Engineer: The surface this binder covers is a patch of strands and adjoining loops on dUTP diphosphatase from a Hadesarchaea archaeon. The binder is a 90-residue minibinder.

Target sequence: MKLRYRKLDPSARIEGPRHEGDAGVDLFSSEEVVVEPGESRWVGTGIAVEIPRGYVGIVKERSGLAHRFGTGAGVVDSSYRGEVRVLVRNLGREPLRIGKGEPLAQLLLLPCAEVELEEGELSPTERGERGFGSTRSSGGPLST

Starting binder: GPIAEIIEYLESKSDEDDKAELLDPNNPNVYKLSSGRILREEFGDYLAVVRMDREGKILKYEVWRLKPGTNNYEEVASSSDKDEVIEALR

A model of the two together, with the target as the first chain:
């Protein structure tokens, strides 16, 4: 699949997957920022993308950077044409300095169902309510 | 030259940006970024840029050139002084 993109800032940097079969597109800072301890900041990439309908973009932490900062939830809808931004969270005790052109995150493209909500009774399953912080299952069905 | 005229054109439009939303389909050369605002215009393989802060104050005039056979720009000239950028292109 090709991801159409535009450098809104000509200095912006974007790189495809580093290895054949790798999932993520690398995102880089287009600005120089300092994130104070305990604070969060949106950091710009200078890049816009055209995500195909039926897909969603997920901005996620890169494994090599997760010890420096966390990233907030990053959903990029297929209709979004603005700058892709990364929410950077400094959970440390020292100022976090991010330089222009520095790696920030990965963008993953995932198939995403277009959802219509329908209230109704859920189909039973063998698992039921078991397994997620649960006790014994005793759920009641909801009628549709 | 033509690039100098483009830079002056972009500068003249910088005051209009205060009243319009960026990423307007009718004005695709104006962008509101996390880092500030960018006005840009293409001429051949060149790209003229007026870079502004979030309040619309001009920070830099820039000219970039698209590297042949790539999607990457290389900076040709950059200055807070418009005349220095124009002179560098002569």
């Amino acid at each position: 699949m090709k991801l159409r993109y535009r450098k809104l800032d000509p200095s912006a940097r974007i790189e495809g997957p580093r290895h054949e079969g790798d999932a993520g597109v690398d995102l880089f800072s287009s600005e120089e920022v300092v994130v104070e301890p305990g604070e969060s900041r949106w950091v710009g990439t200078g890049i816009a993308v055209e995500i195909p309908r039926g897909y969603v973009g997920i901005v996620k932490e890169r494994s090599g950077l997760a010890h420096r900062f966390g990233t907030g939830a990053g959903v990029v809808d297929s209709s979004y044409r603005g700058e892709v931004r990364v929410l950077v969270r400094n959970l440390g005790r020292e100022p976090l300095r991010i330089g222009k052109g520095e790696p920030l995150a990965q963008l993953l493209l995932l198939p995403c169902a277009e959802v219509e909500l329908e209230e109704g009774e859920l189909s039973p399953t063998e698992r039921g309510e078991r397994g997620f912080g649960s006790t014994r299952s005793s759920g009641g069905p909801l009628s549709t | 030259g033509p690039i100098a005229e483009i830079i002056e054109y972009l500068e003249s439009k910088s005051d209009e940006d205060d009243k319009a939303e960026l990423l307007d389909p009718n004005n695709p050369n104006v962008y509101k970024l996390s880092s500030g605002r960018i006005l840009r215009e293409e001429f051949g393989d060149y790209l003229a840029v007026v870079r502004m802060d979030r309040e619309g104050k001009i920070l830099k005039y820039e000219v970039w050139r698209l590297k042949p056979g790539t999607n990457n720009y290389e900076e040709v000239a950059s200055s807070s002084d418009k005349d220095e950028v124009i002179e560098a292109l002569r």

Analyst: All the structures and outcomes here are computed predictions, with no binding measurements behind them.

Engineer: The first step is Arg40→Ser + Arg54→Leu. On the binder's second strand, Arg40 hydrogen-bonds to the backbone of target Lys7 and Leu8, close to target Arg6. Loop residue Arg54 lies near target Arg41. How does this compare with the start?

Analyst: It is predicted to bind far worse, so the start remains our template, the design each step builds on. Ser40 bonds to target Arg6 and Leu8, Leu54 has no lasting contact, and the binder shifts. Easing like-charge repulsion apparently cannot make up for losing the arginines.

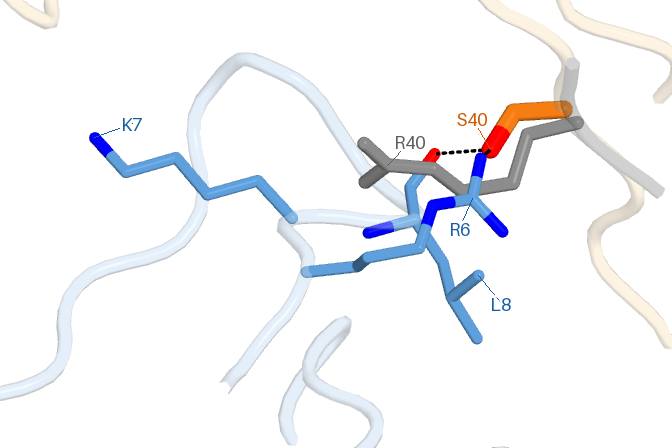
Arg40→Ser with the old binder laid onto the new pose: old side chain gray, new one orange, and target Arg6, Lys7 and Leu8 blue. Each close-up shows one of several predicted models, with close polar atoms joined by dashes; the discussion ignores those that don't recur across predictions.

Engineer: Arg40→Tyr + Asn72→Gln changes that same arginine and a loop asparagine that hydrogen-bonds to target Lys7. Would skipping it mean missing a better binder?

Analyst: No, predicted binding falls sharply, and the binder has no reliable placement. Both original residues hold target Lys7, so disturbing them together may loosen that segment.

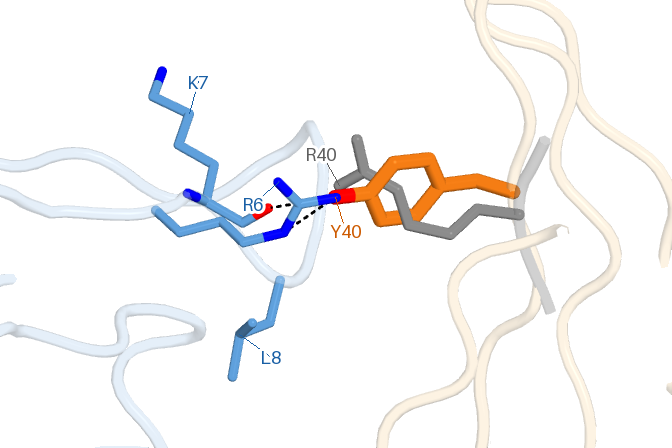
Arg40→Tyr beside target Arg6, Lys7 and Leu8.

Engineer: Where does Tyr31→Ser + Ser34→Asn stand? Tyr31, on the first strand, bonds to target Arg6 and rests against Leu8. Loop residue Ser34 bonds to target Glu31 and Glu83 and touches Arg85.

Analyst: Ahead in the predictions, so both mutations enter the template. Ser31 bonds to the backbone of target Leu8. Asn34 keeps serine's partners and adds packing and a backbone hydrogen bond at target Trp42. Its longer amide plausibly reaches that strand more easily, though either mutation could supply the gain.

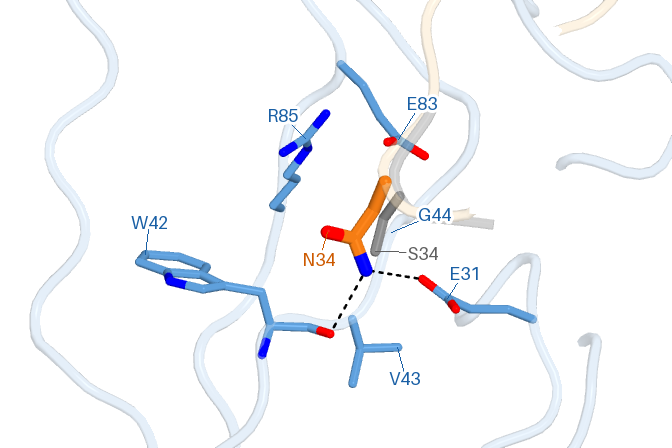
Ser34→Asn among target Glu31, Trp42, Glu83 and Arg85.

Engineer: Asn34→Arg + Ser35→His replaces that asparagine and its neighbor, which lies against target Glu31. Does it affect binding at all?

Analyst: Yes, it is predicted to weaken binding greatly. No dependable pose emerges. Arginine might seem suited to the target's glutamates, but two larger side chains may overcrowd this loop.

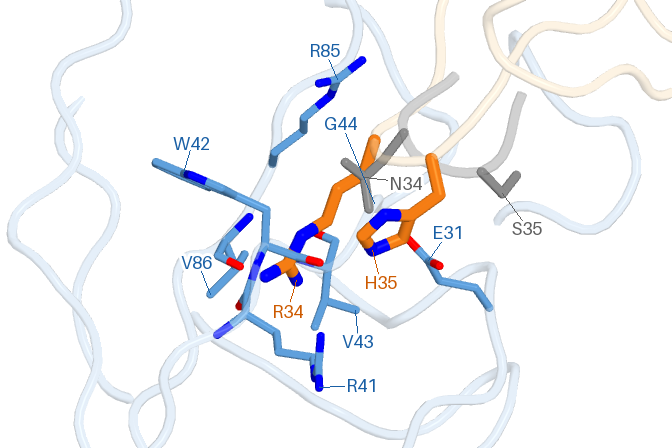
Asn34→Arg + Ser35→His, overlaid on the template's pose, near target Glu31, Trp42 and Arg85.

Engineer: Does binding survive Ile38→Leu + Trp64→Tyr intact? Ile38, on the second strand, touches target Asp9, while Trp64, on the fourth, covers target Pro10 and Ser11.

Analyst: Yes, modelled binding is about the same, and the template stays. Leu38 touches target Asp9 and Pro10, and Tyr64 keeps Pro10 but loses Ser11. These conservative swaps seem to preserve enough packing around the proline.

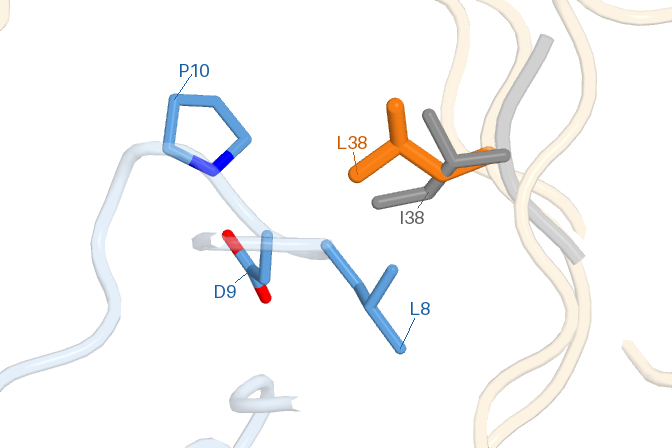
Ile38→Leu beside target Leu8, Asp9 and Pro10.

Engineer: Assess Leu33→Arg + Trp64→Ile against the template. Besides that tryptophan, it replaces a loop leucine nestled against target Leu8, Asp9 and Glu83.

Analyst: It is expected to underperform. Arg33 forms salt bridges with target Asp9 and Glu83, and Ile64 still touches target Pro10. However, binder Asn34 loses its hydrogen bonds to target Glu31 and Trp42, which suggests the new charge pairs come at the expense of the neighboring fit.

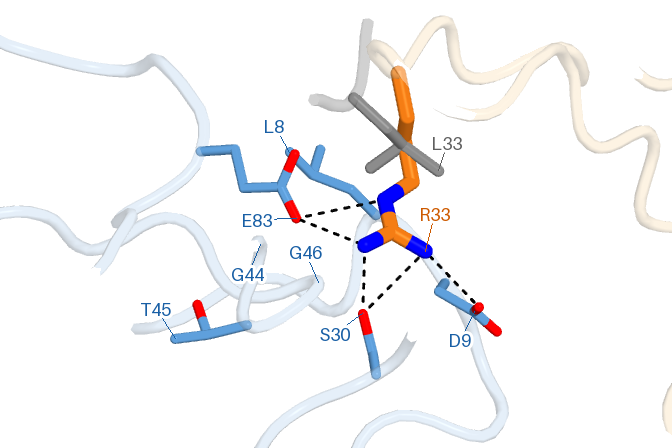
Leu33→Arg among target Leu8, Asp9, Ser30 and Glu83.

Engineer: Lys32→Ala + Leu33→Phe changes the same leucine and a lysine that only grazes target Leu8 and Glu83. If I leave it out, do I lose a better binder?

Analyst: No, expected binding drops steeply. Phe33 keeps leucine's partners and Ala32 brushes target Glu83, but binder Ile38 loses target Asp9 and binder Arg40 loses its bond to target Leu8. The bulkier ring may pry these neighbors away.

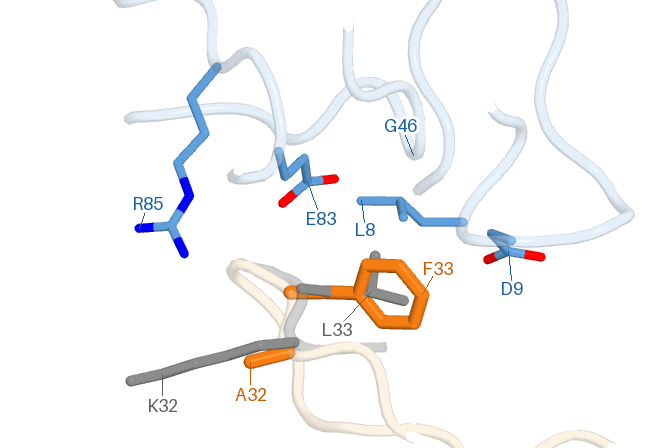
Lys32→Ala + Leu33→Phe near target Leu8, Asp9 and Glu83.

Engineer: Where would you place Val49→Phe + Asn72→Met? Val49, on the third strand, lightly touches target Pro10, and Asn72 bonds to target Lys7.

Analyst: Far behind the template, by prediction, with no trustworthy pose. Methionine lacks asparagine's hydrogen-bonding amide, and phenylalanine may be too large beside the proline. Their effects cannot be separated.

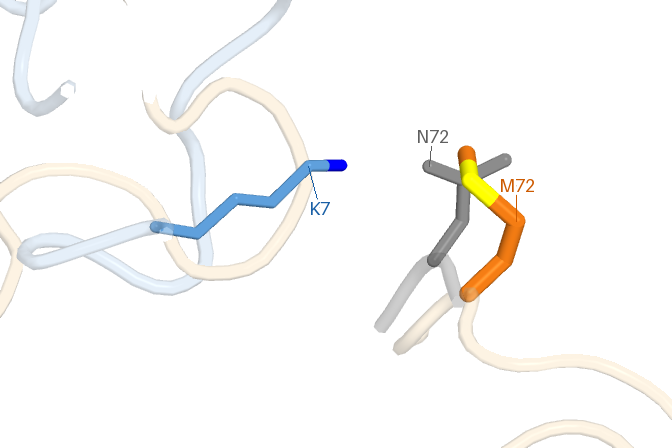
Asn72→Met, overlaid on the template's pose, beside target Lys7.

Engineer: Does Ile38→Gln + Arg40→Gln change anything? The old pair touches target Asp9 and bonds to the backbone of target Lys7 and Leu8.

Analyst: Yes, computed binding weakens. Both glutamines bond to the backbone of target Leu8, giving up the Asp9 packing and the Lys7 backbone bond. Converging on one residue seems a poor trade for a broader grip.

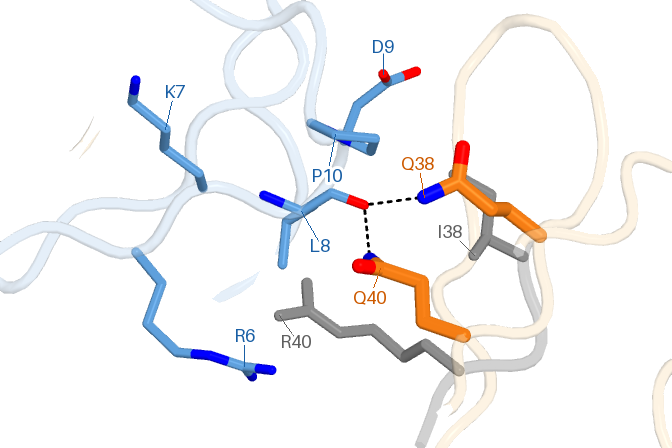
Ile38→Gln + Arg40→Gln along target Arg6 through Pro10.

Engineer: Does binding hold up with Arg51→Phe + Tyr73→Arg? Arg51, on the third strand, forms a salt bridge with target Asp9 near Lys100. Tyr73, on the fifth, leans on target Pro10.

Analyst: No, it is predicted to be much weaker. Phe51 touches target Asp9 but cannot pair with its charge, Arg73 finds no stable partner, and binder Asn72 loses its bond to target Lys7. Both mutations plausibly contribute.

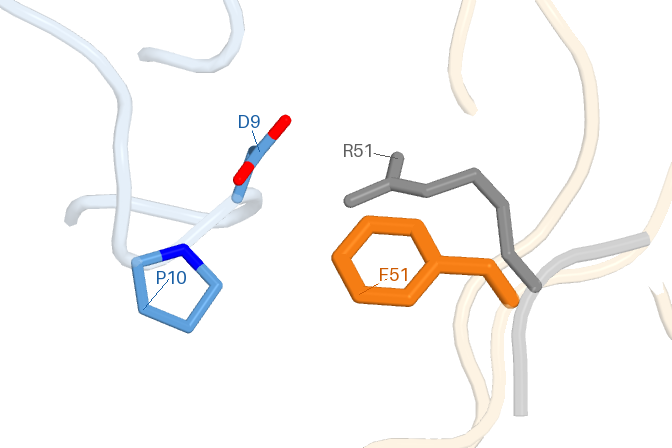
Arg51→Phe beside target Asp9 and Pro10.

Engineer: Evaluate Ser31→Lys + Arg51→Val. It replaces the serine bonded to target Leu8 and the arginine paired with target Asp9.

Analyst: Its predicted binding falls short of the template's. Lys31 still touches target Leu8 but loses the hydrogen bond and brings positive charge near target Arg6. Val51 makes no consistent contact. Repulsion and the missing salt bridge could each explain the decline.

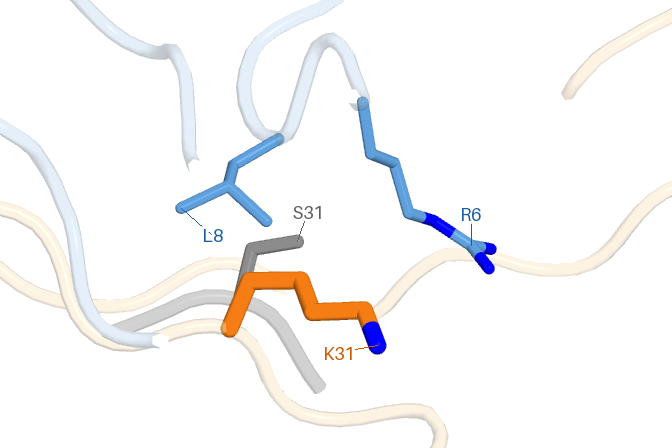
Ser31→Lys beside target Arg6 and Leu8.

Engineer: Arg51→Glu + Tyr73→Glu puts acids in place of the partners of target Asp9 and Pro10. Would dropping this step cost me an improvement?

Analyst: No, modelled binding declines severely, and the binder's position becomes uncertain. Glu51 would presumably repel target Asp9, while Glu73 offers the proline no aromatic face.

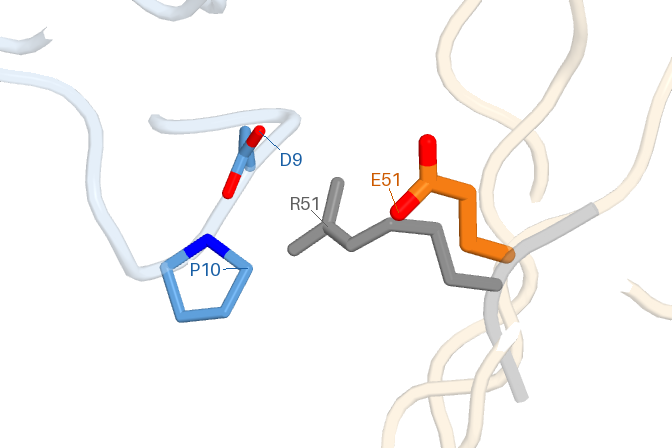
Arg51→Glu, overlaid on the template's pose, near target Asp9 and Pro10.

Engineer: How does Leu33→Asp + Tyr73→Phe rank? Leu33 sits against target Leu8, Asp9 and Glu83, and Tyr73 against target Pro10.

Analyst: Far below the template in predicted binding. The binder shifts, Asp33 has no settled contact, and Phe73 touches target Lys7 instead. Binder Asn34 loses its bonds to target Trp42 and Glu83. An acid between two target acids probably pushes the loop away.

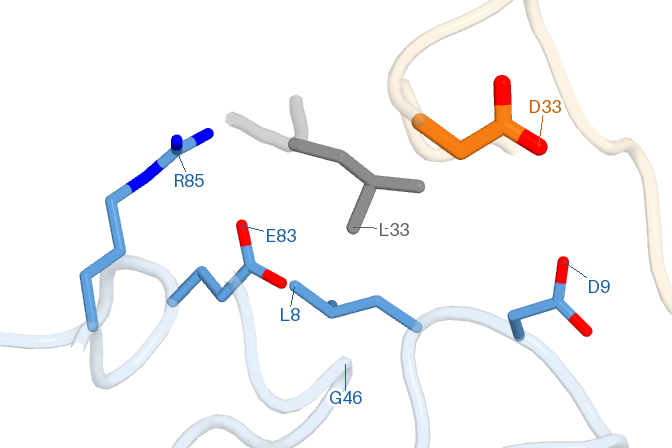
Leu33→Asp near target Leu8, Asp9 and Glu83.

Engineer: Does Leu33→Phe + Ile38→Pro make a difference? Both old residues touch target Asp9, and the leucine also meets target Leu8 and Glu83.

Analyst: Yes, binding is expected to be far weaker, with no convincing pose. Proline removes a backbone hydrogen-bond donor and may distort the second strand, on top of any crowding from phenylalanine.

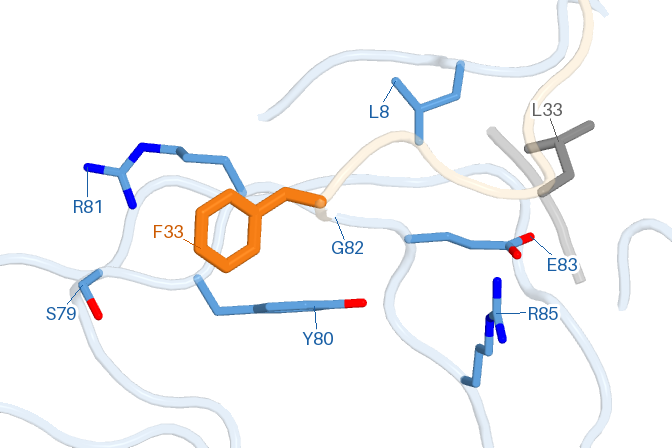
Leu33→Phe, overlaid on the template's pose, near target Leu8, Glu83 and Arg85.

Engineer: Is binding preserved with Lys13→Tyr + Asn71→Asp? Both sit in loops. Lys13 has no regular target contact, and Asn71 only skims target Tyr5 and Lys7.

Analyst: Yes, and it is predicted to improve, so both join the template. Asp71 hydrogen-bonds to target Tyr5 and, through its own backbone, to target Lys7. Tyr13 makes no lasting contact. Binder Leu33 loses target Asp9, and binder Arg40 its bond to target Leu8. A firmer hold near Tyr5 may outweigh those losses, though an indirect effect of Tyr13 is possible.

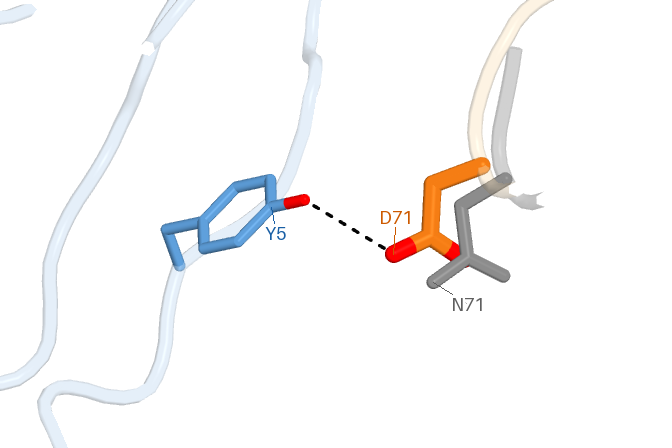
Asn71→Asp beside target Tyr5.

Engineer: Compare Asn34→Thr + Asp71→Asn with that template. Asn34 engages target Glu31, Trp42, Glu83 and Arg85, and Asp71 holds target Tyr5 and Lys7.

Analyst: Its modelled binding is weaker. Asn71 keeps those hydrogen bonds, so they do not require aspartate. Thr34 holds only target Glu83, making its shorter, branched side chain the likelier cause, although the lost charge at binder position 71 may also matter.

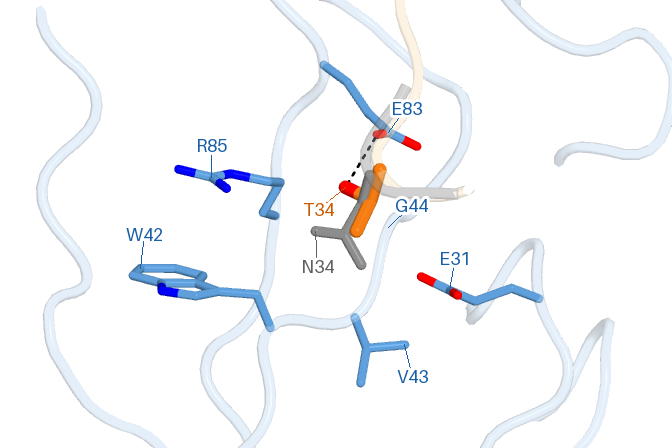
Asn34→Thr among target Glu31, Trp42, Glu83 and Arg85.

Engineer: Leu33→His + Val49→Phe replaces the leucine against target Leu8 and Glu83 and the valine against target Pro10. Would I miss a better binder by omitting it?

Analyst: No, predicted binding falls a long way, and no clear pose remains to explain why. Rings may simply fit poorly where these aliphatic side chains sit.

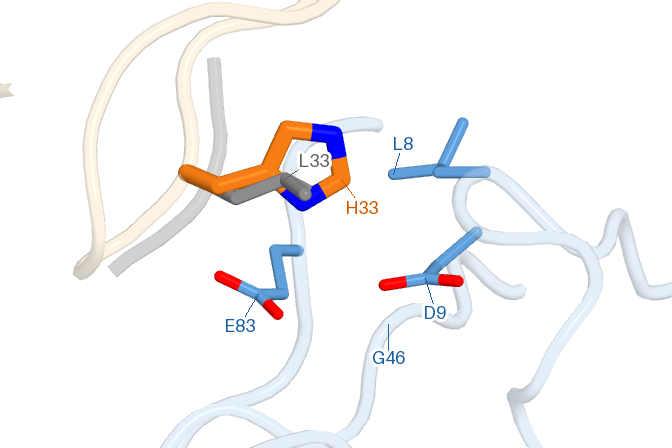
Leu33→His near target Leu8, Asp9 and Glu83.

Engineer: Which design comes out best overall?

Analyst: The one carrying Lys13→Tyr + Tyr31→Ser + Ser34→Asn + Asn71→Asp. It is predicted to bind far better than the start, with a confidently modelled interface.

Final binder: GPIAEIIEYLESYSDEDDKAELLDPNNPNVSKLNSGRILREEFGDYLAVVRMDREGKILKYEVWRLKPGTDNYEEVASSSDKDEVIEALR

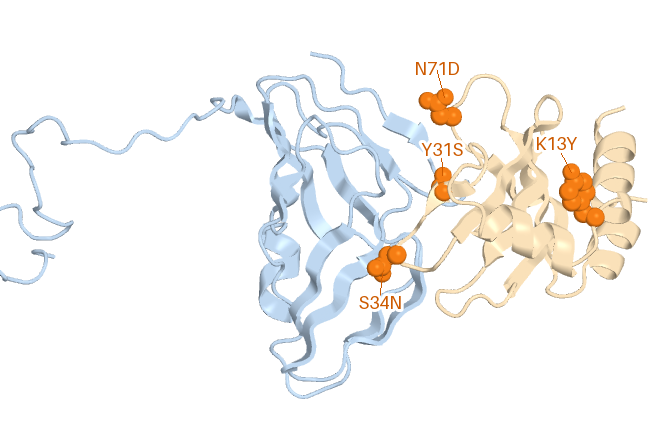
The final complex, with the target pale blue, the binder pale orange and side chains that differ from the start as orange spheres.

Engineer: What does this target want from a binder?

Analyst: The predictions favor two grips, with the caution that every mutation came paired with another. One follows target Tyr5 through Ser11. Binder Arg40 bonds to its backbone, binder Arg51 pairs with target Asp9, and the binder's short polar Asp71 and Asn72 add hydrogen bonds. Binder Ile38 packs against target Asp9, while binder Leu47, Val49, Trp64 and Tyr73 surround target Pro10. Leucine at 38 together with tyrosine at 64 appears tolerable.

The other grip favors a small Ser31, an aliphatic Leu33 and an Asn34 whose contacts span target Glu31, Trp42, Glu83 and Arg85. The predictions disfavor variants with charges or rings at binder position 33, bulk at 34 and 35, phenylalanine at 49, proline at 38, or replacements for Arg40 and Arg51, even though both arginines sit near positive target residues.